Tuning a minibinder against a Parcubacteria endonuclease

The target is an endonuclease, a nucleic acid-cutting enzyme, from the unclassified Parcubacteria group, and the sequence used here may be just one domain of it. The site spans a helical face and the neighbouring strands and loops, where lysines and arginines lie alongside tyrosine and polar residues.

Target sequence: MYTVYIIQSVQDNSYYIGQTKNLEKRMAEHNRGLNRSTKSRGPWKLVYQREFSTRKESYKEEQRLKSFKKRSSLERIIHSGVEK

Starting binder, 94 residues: QIKKFKKKLKKAFYLFIFELLDGFPDADDFLDSIYDNDVELGEAIIRLFNFLKEKGYDKALKIAYDWFKEAKSKDLSMAELEKLGEEYVKKLKQ

The predicted pose of the binder on its target:
């Protein structure tokens, strides 16, 4: 299983979108400053996740999420997925 | 123009290799190493070819080489590149 996730910086409310095979481990890495892309803006909170059976499907969703130009579009997806 | 083309080709590359290597359990660490580190496309392609060669995946190696040669030679849309990758991956199962 591959998880697409969105995390939000507590410092500046910016988003980071990624995918992983192990969400628990990856969240710990982000919050311990072990990821180059996110270490400077921690701590991070998880605001969206979705599971896929293949890397291709997970990658396509990650790319779709990254393609949103408006923050409000991304936030609608986050709010619609929060209950899961 | 060159940056836009390289970005499109890099996206197509990952769509292709994620499907090509689906079901290759020894490929996960390799894929993580190039994707998580945002490795430059040329280097990522070289690392893919070396990985397939070192593992003895000769059929996948030829398919990856042929896909890349065709994908870089034409100004295809993302939809066309994705379909091209799917067509090449089907050859692995023939």
């Amino acid at each position: 299983m591959y998880t697409v996730y969105i995390i939000q910086s507590v410092q500046d409310n910016s988003y980071y979108i990624g995918q992983t095979k192990n969400l628990e481990k990856r969240m710990a890495e982000h919050n311990r400053g072990l990821n180059r892309s996110t270490k400077s803006r921690g701590p991070w909170k998880l605001v969206y996740q979705r599971e896929f059976s293949t890397r291709k499907e997970s990658y396509k969703e990650e790319q779709r999420l990254k393609s949103f130009k408006k923050r409000s579009s991304l936030e609608r997806i986050i709010h619609s997925g929060v209950e899961k | 123009q060159i940056k836009k083309f390289k970005k499109k080709l890099k996206k197509a590359f990952y769509l292709f290799i994620f499907e090509l290597l689906d079901g290759f359990p020894d490929a996960d660490d390799f894929l993580d190493s190039i994707y998580d580190n945002d490795v430059e496309l040329g280097e990522a392609i070289i690392r893919l070819f070396n990985f397939l060669k070192e593992k003895g995946y000769d059929k996948a190696l030829k398919i990856a080489y042929d896909w890349f040669k065709e994908a870089k030679s034409k100004d295809l849309s993302m939809a066309e590149l994705e379909k091209l990758g799917e067509e090449y991956v089907k050859k692995l199962k023939q």

The binder meets this site with helices 1, 2 and 5. Each variant carries replacements in the binder and is compared with the current lead, the best design up to that point. All structures and effects described here come from computation, with no experimental measurement behind them.

1. Q: In binder helix 1, Tyr14 rests against target Tyr59, and Leu15 against Lys56, Tyr59 and Lys60. In helix 2, Leu31 leans on target Arg55. What does Y14D+L15M+L31Y do? A: It is predicted to be deleterious, and no reliable complex emerges. Trading an aromatic ring for a small acid may weaken the packing on Tyr59, though any of the replacements could be responsible.

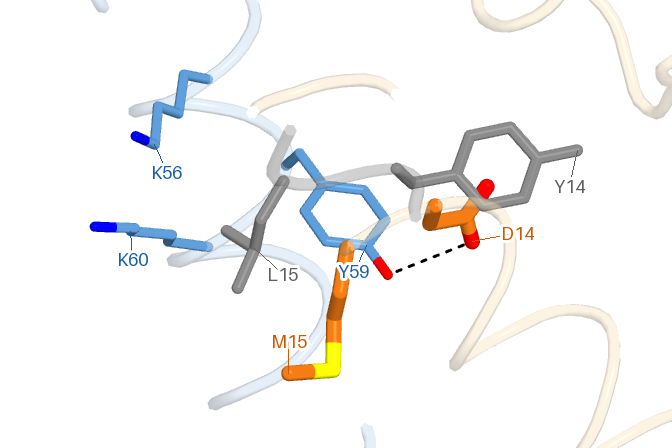
L15M and Y14D near target Lys56, Tyr59 and Lys60, with old side chains gray, new ones orange and target residues blue. Each close-up shows one of several predicted models, with close polar atoms joined by dashes; the text counts only contacts that most of the models share.

2. Q: Binder Glu86, in helix 5, forms a salt bridge with target Lys56. How does E86W fare? A: The variant is predicted to bind worse, with no dependable placement on the target. Tryptophan cannot pair with a positive charge, so losing the salt bridge is a likely cause.

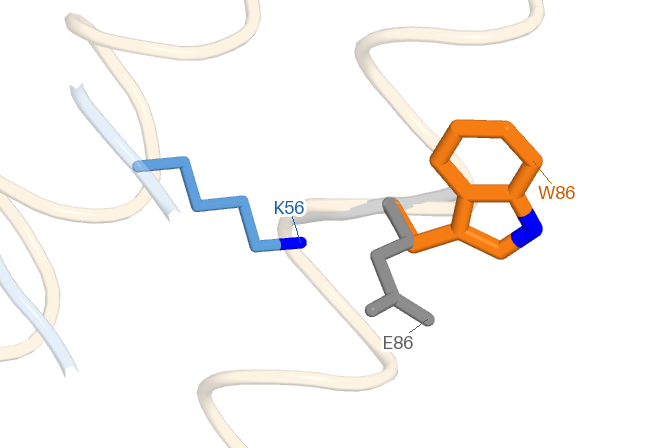
E86W laid onto the earlier design's pose, beside target Lys56.

3. Q: In binder helix 2, Asp28 pairs with target Lys21 and Arg55, and Leu31 touches Arg55. Tyr35 nestles against target Gln19, Tyr59 and Glu62, hydrogen bonding to the last. What follows from D28K+L31I+Y35W? A: Predicted binding is far worse, and the binding mode is uncertain. A lysine facing positive residues probably repels them, although the other replacements may contribute.

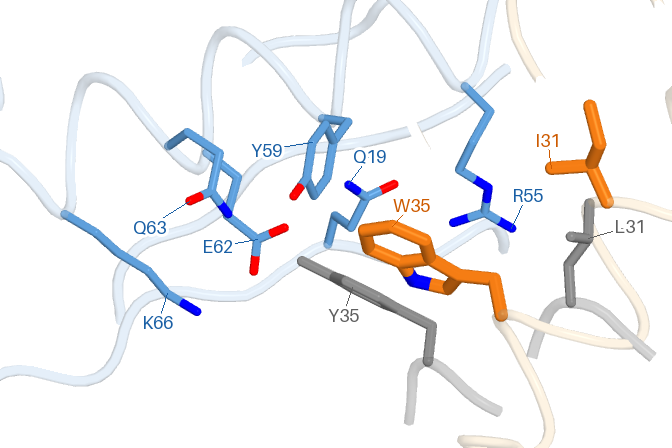
Y35W and L31I with target Gln19, Arg55, Tyr59, Glu62, Gln63 and Lys66.

4. Q: Binder Asp32 and Asp36, in helix 2, pair with target Arg55 and Arg26 respectively, while Asp38 in the following loop has no lasting contact. What about D32E+D36H+D38E? A: This is predicted to be beneficial and becomes the current lead. Glu32 keeps the Arg55 salt bridge and adds hydrogen bonds to target Thr20 and the Lys21 backbone. His36 hydrogen bonds to the target's Gln19 backbone and lies against Thr20 and Arg26, while Glu38 reaches target Ser37. The longer side chains seem to span gaps the aspartates could not.

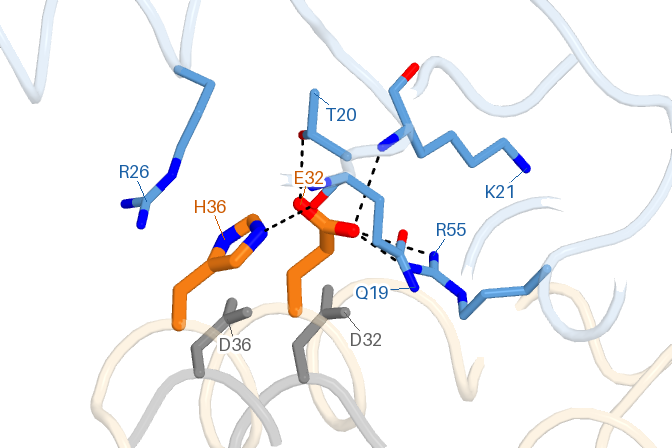
D32E and D36H with target Gln19, Thr20, Lys21, Arg26 and Arg55.

5. Q: Binder Tyr14 sits against target Tyr59. What is the effect of Y14W alone? A: It is predicted to be neutral and is not kept. Tryptophan covers the same partner, and binder Asp28 picks up a hydrogen bond to target Tyr2. Either aromatic ring appears to serve here.

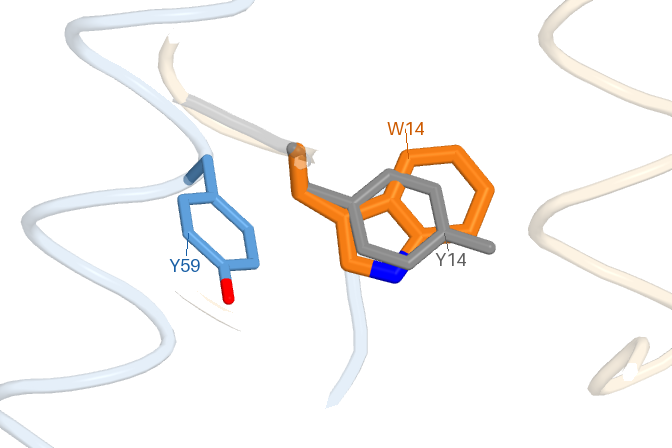
Y14W next to target Tyr59.

6. Q: Besides Tyr14 on target Tyr59, the current lead has loop residue Glu40, without a steady partner, and helix 5 residue Glu82, paired with target Lys60. How does Y14W+E40D+E82D compare? A: It is predicted to bind better and is carried forward. Asp82 pairs with both Lys56 and Lys60, Trp14 stays on Tyr59, and Asp40 remains free. Binder Asp28 also bonds to target Tyr2, and Glu32 settles against target Lys21. Since Y14W alone is neutral, the added salt bridge is a plausible explanation, though E82D is not isolated.

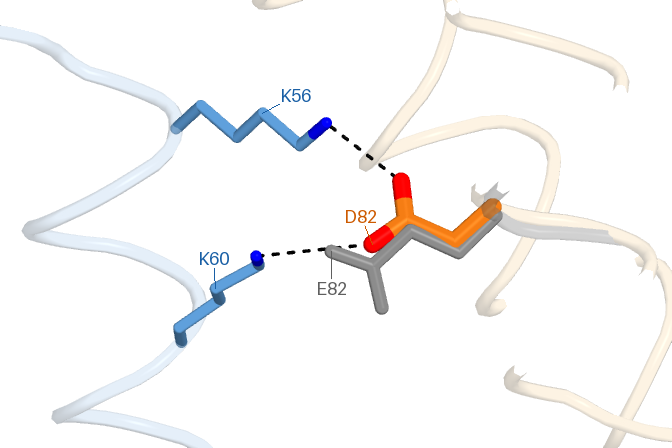
E82D with target Lys56 and Lys60.

7. Q: Binder Lys11, in helix 1, grazes target Tyr59 and Gln63. Glu32 engages target Thr20, Lys21 and Arg55, Tyr35 meets Gln19, Tyr59 and Glu62, and Glu38 bonds to target Ser37. What does K11Q+E32D+Y35K+E38G do? A: It is predicted to be strongly deleterious, leaving no trustworthy complex. Shortening residue 32 and removing the ring and loop side chain at 35 and 38 probably strips away several supports together.

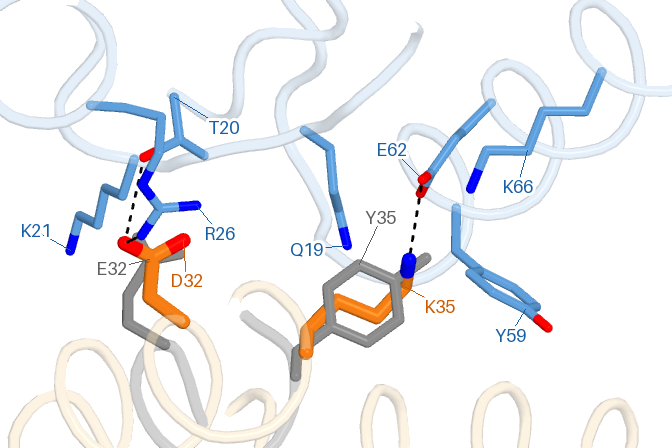
E32D and Y35K with target Gln19, Thr20, Lys21, Arg26, Tyr59, Glu62 and Lys66.

8. Q: Binder Asn37, at the end of helix 2, only brushes target Arg36. What happens with N37S? A: The replacement is predicted to be beneficial and joins the current lead. The serine has no stable contact itself. However, binder Asp29 gains a salt bridge to target Lys21, Asp28 a backbone hydrogen bond with Arg55, and Glu38 a hydrogen bond to target Asn35, while Glu32 loses its packing on Arg55. The effect looks indirect, perhaps a reseating of helix 2.

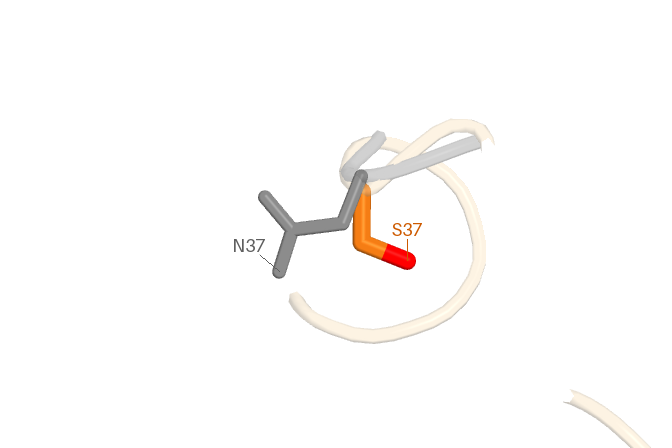
N37S, with no target residue close enough to draw.

9. Q: Binder Ile2, at the start of helix 1, has no regular contact with the target. How does I2F fare? A: It is predicted to be neutral, so the current lead stands. Phenylalanine finds no partner either, as suits a position outside the interface.

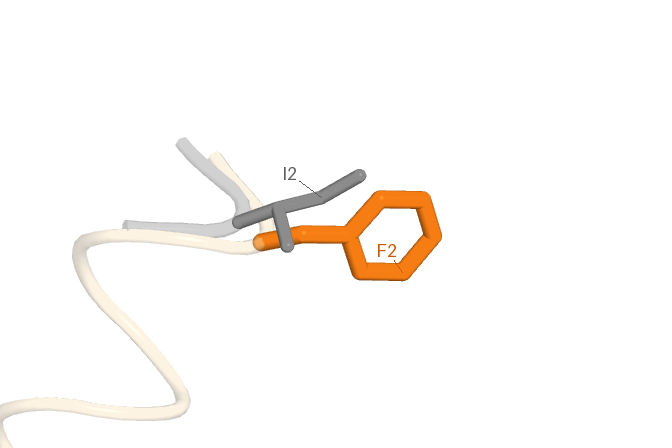
I2F, with no target residue within drawing distance.

10. Q: Binder Trp14 touches target Tyr59, Glu32 engages Thr20, Lys21 and Arg55, and Glu38 now contacts the target loop at Asn35, Arg36 and Ser37. What comes of W14L+E32Y+E38M? A: The variant is predicted to bind far worse and cannot be placed with confidence. Removing acids that pair with arginines is a likely cost, inseparable here from the loss of the ring at 14.

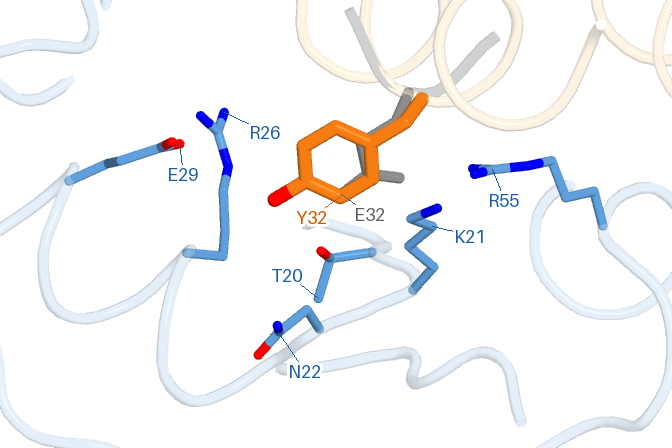
E32Y laid onto the earlier design's pose, with target Thr20, Lys21, Asn22, Arg26, Glu29 and Arg55.

11. Q: In binder helix 1, Trp14 meets target Tyr59, Phe18 covers Arg55, Lys56 and Tyr59, and Glu19 pairs with Lys56. Binder Asp82 bridges target Lys56 and Lys60. What about W14Y+F18D+E19D+D82K? A: Predicted binding is much worse, with no convincing pose. Tyrosine is tolerated at 14 in earlier designs, so likelier causes are the lost Phe18 packing and a positive charge at 82 facing lysines.

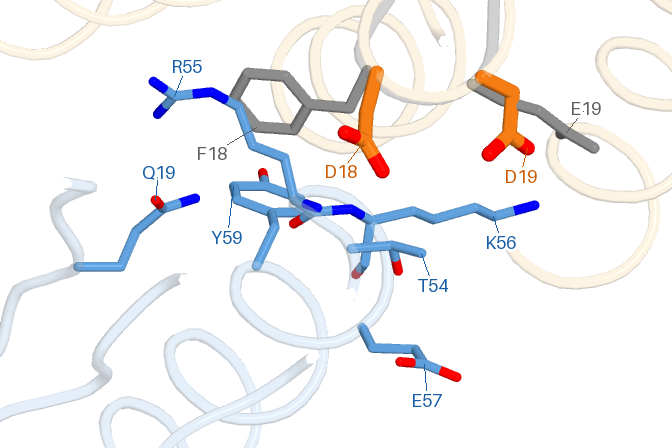
F18D and E19D laid onto the earlier design's pose, with target Gln19, Thr54, Arg55, Lys56, Glu57 and Tyr59.

12. Q: Binder Glu32 hydrogen bonds to target Thr20 and the Lys21 backbone and forms a salt bridge with Arg55. What does E32S do on its own? A: It is predicted to be highly deleterious. Serine manages only a hydrogen bond to Arg55. Binder Asp28 also loses its packing on target Tyr2, and Asp29 its salt bridge with Lys21. Serine evidently lacks the reach and charge that organize this patch.

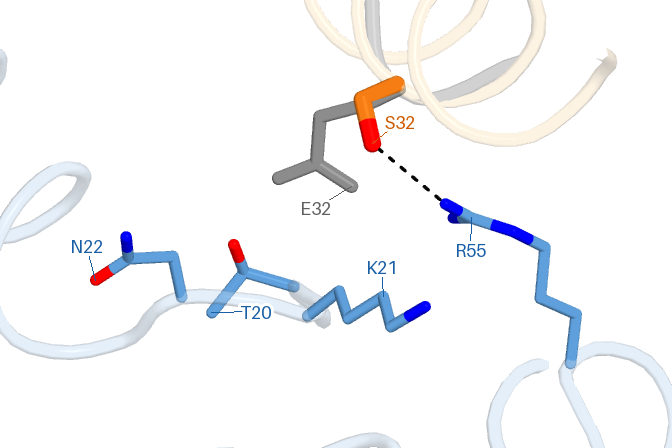
E32S with target Thr20, Lys21, Asn22 and Arg55.

13. Q: Binder Leu15 lies against target Lys56, Tyr59 and Lys60, Leu31 against Arg55, and Tyr35 against Gln19, Tyr59 and Glu62. How does L15E+L31W+Y35H compare? A: It is predicted to bind far worse, and its position on the target is unresolved. Despite the nearby lysines, glutamate may be a poor substitute for leucine's nonpolar surface. Crowding at 31 or a shorter ring at 35 could matter too.

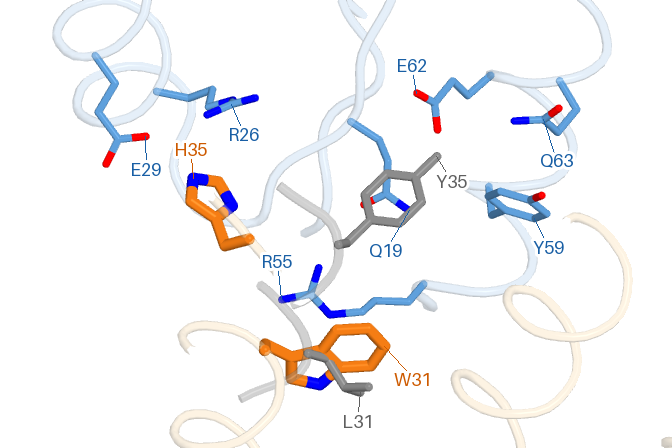
Y35H and L31W laid onto the earlier design's pose, with target Gln19, Arg26, Glu29, Arg55, Tyr59, Glu62 and Gln63.

14. Q: Binder Lys11 makes glancing contact with target Tyr59 and Gln63. What is the effect of K11V? A: The change is predicted to be neutral and is set aside. Valine skims the same residues, apparently too lightly to matter, and binder Glu38 loses its hydrogen bond to target Asn35.

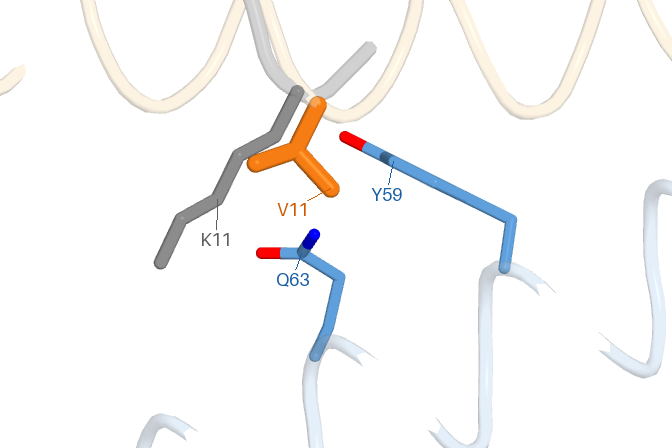
K11V with target Tyr59 and Gln63.

15. Q: Binder Lys11 skims target Tyr59 and Gln63, Asp29 in helix 2 pairs with Lys21, and His36 contacts the target's Gln19 backbone, Thr20 and Arg26. What follows from K11A+D29E+H36Y? A: Predicted binding is far worse. Ala11 only grazes Tyr59, and Glu29 loses the salt bridge. Tyr36 keeps the Gln19 and Arg26 contacts and bonds to target Tyr5, but leaves Thr20. Binder Glu32 gains a salt bridge with Arg26, while Asp28 stops packing on target Tyr2 and Glu38 releases target Asn35. The new bonds seemingly fail to offset a disturbed helix 2.

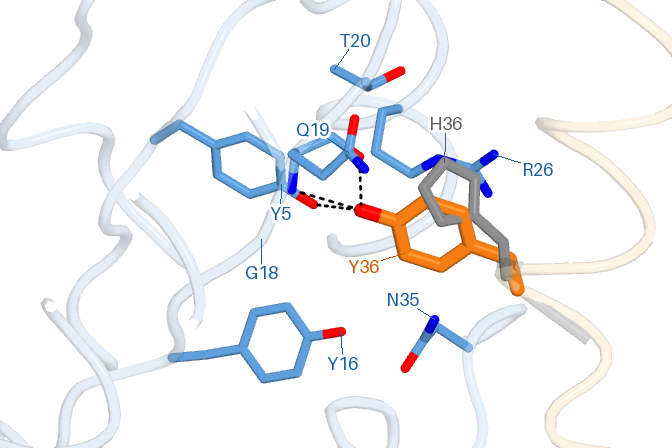
H36Y with target Tyr5, Tyr16, Gly18, Gln19, Thr20, Arg26 and Asn35.

16. Q: Binder Asp29 pairs with target Lys21, Leu31 touches Arg55, and Glu86 pairs with Lys56. What does D29E+L31V+E86L do? A: It is predicted to be deleterious. Val31 still meets Arg55, but Glu29 has no steady partner, Leu86 merely brushes Lys56, and binder Asp82 lets go of Lys60. Binder Glu38 swaps target Asn35 for the Arg36 backbone. The lost salt bridges are the probable cost.

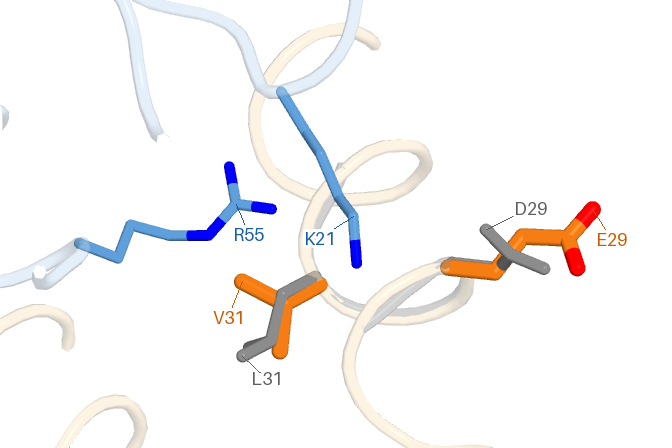
L31V and D29E with target Lys21 and Arg55.

17. Q: Binder Lys11 lightly touches target Tyr59 and Gln63, while Ile2, Leu52 in helix 3 and Met78 in helix 5 have no lasting target contacts. What about I2F+K11V+L52M+M78L? A: This variant is predicted to bind better and becomes the current lead. Val11 now sits firmly against Tyr59 and Gln63, and the other new residues remain off the interface. Binder Leu31 loses its packing on Arg55, and Glu38 its bond to target Asn35. I2F and K11V are each neutral alone, so the methionine and leucine swaps may subtly adjust the fold, but the contacts do not settle this.

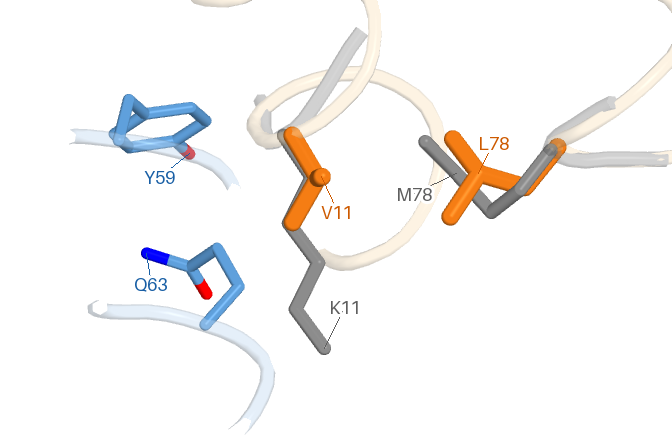
K11V and M78L with target Tyr59 and Gln63.

18. Q: Binder Glu32 bonds to target Thr20 and the Lys21 backbone and pairs with Arg55. How does E32Q fare? A: It is predicted to bind worse. Glutamine keeps those hydrogen bonds, but the Arg55 salt bridge becomes a plain hydrogen bond. New bonds from binder Glu38 to target Tyr16 and Asn35 do not compensate. Since the two side chains are similar in shape, the negative charge itself seems to count.

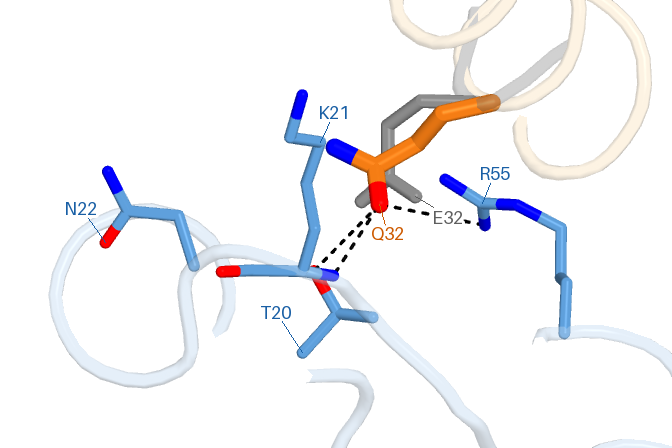
E32Q with target Thr20, Lys21, Asn22 and Arg55.

19. Q: In binder helix 1, Lys10 grazes target Tyr59 and Glu19 pairs with Lys56. In helix 2, Asp29 pairs with target Lys21, and Tyr35 meets Gln19, Tyr59 and Glu62. What comes of K10I+E19D+D29L+Y35N? A: The combination is predicted to be deleterious. Ile10 and Asp19 preserve the old contacts, but Leu29 has none, and the new asparagine barely reaches target Arg26 and Asn35. Binder His36 loses its partners, although Leu31 regains Arg55 and Glu32 picks up Arg26. The losses along helix 2 probably dominate.

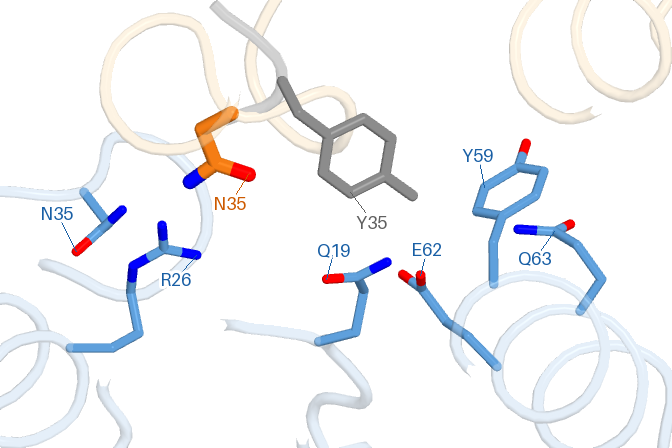
Y35N with target Gln19, Arg26, Asn35, Tyr59, Glu62 and Gln63.

The best design overall is variant 17, which also carries the replacements from variants 4, 6 and 8. It is predicted to bind far better than the starting binder, with a confidently modelled interface.

Final sequence: QFKKFKKKLKVAFWLFIFELLDGFPDADDFLESIYHSEVDLGEAIIRLFNFMKEKGYDKALKIAYDWFKEAKSKDLSLAELDKLGEEYVKKLKQ

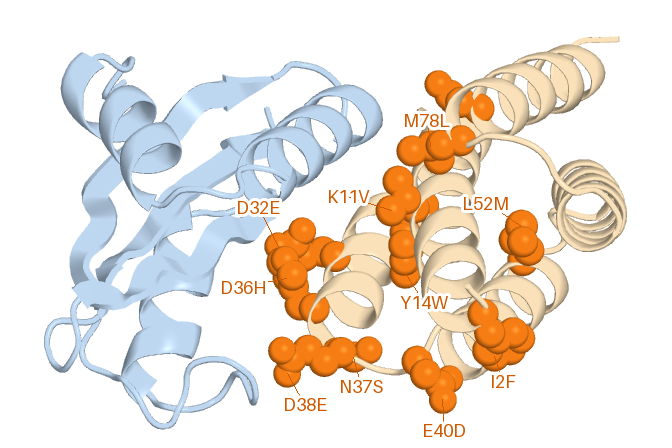
The final complex, with the target pale blue, the binder pale orange and side chains that differ from the start shown as orange spheres.

For this target, the predictions favor nonpolar packing flanked by well-placed acids. Binder Val11, Trp14, Leu15 and Phe18 gather around target Tyr59, with either tyrosine or tryptophan acceptable at 14. Binder Tyr35 adds another ring and a hydrogen bond to target Glu62. Every variant replacing it ranks lower, though always alongside other changes.

The clearest preference is for binder Glu32, whose length and charge appear to link target Thr20, Lys21 and Arg55. Nearby, the predictions favor binder Asp28 and Asp29 facing Lys21, His36 against the target strand, serine at 37 and Glu38 toward the target loop. Binder Glu19, Asp82 and Glu86 supply acids for target Lys56, with Asp82 also reaching Lys60.

They disfavor removing the charge at binder positions 32 or 86. With less certainty, because these changes come in groups, they also argue against lysines at 28 or 82, lengthening Asp29, and acids in place of the packing residues at 14, 15 and 18.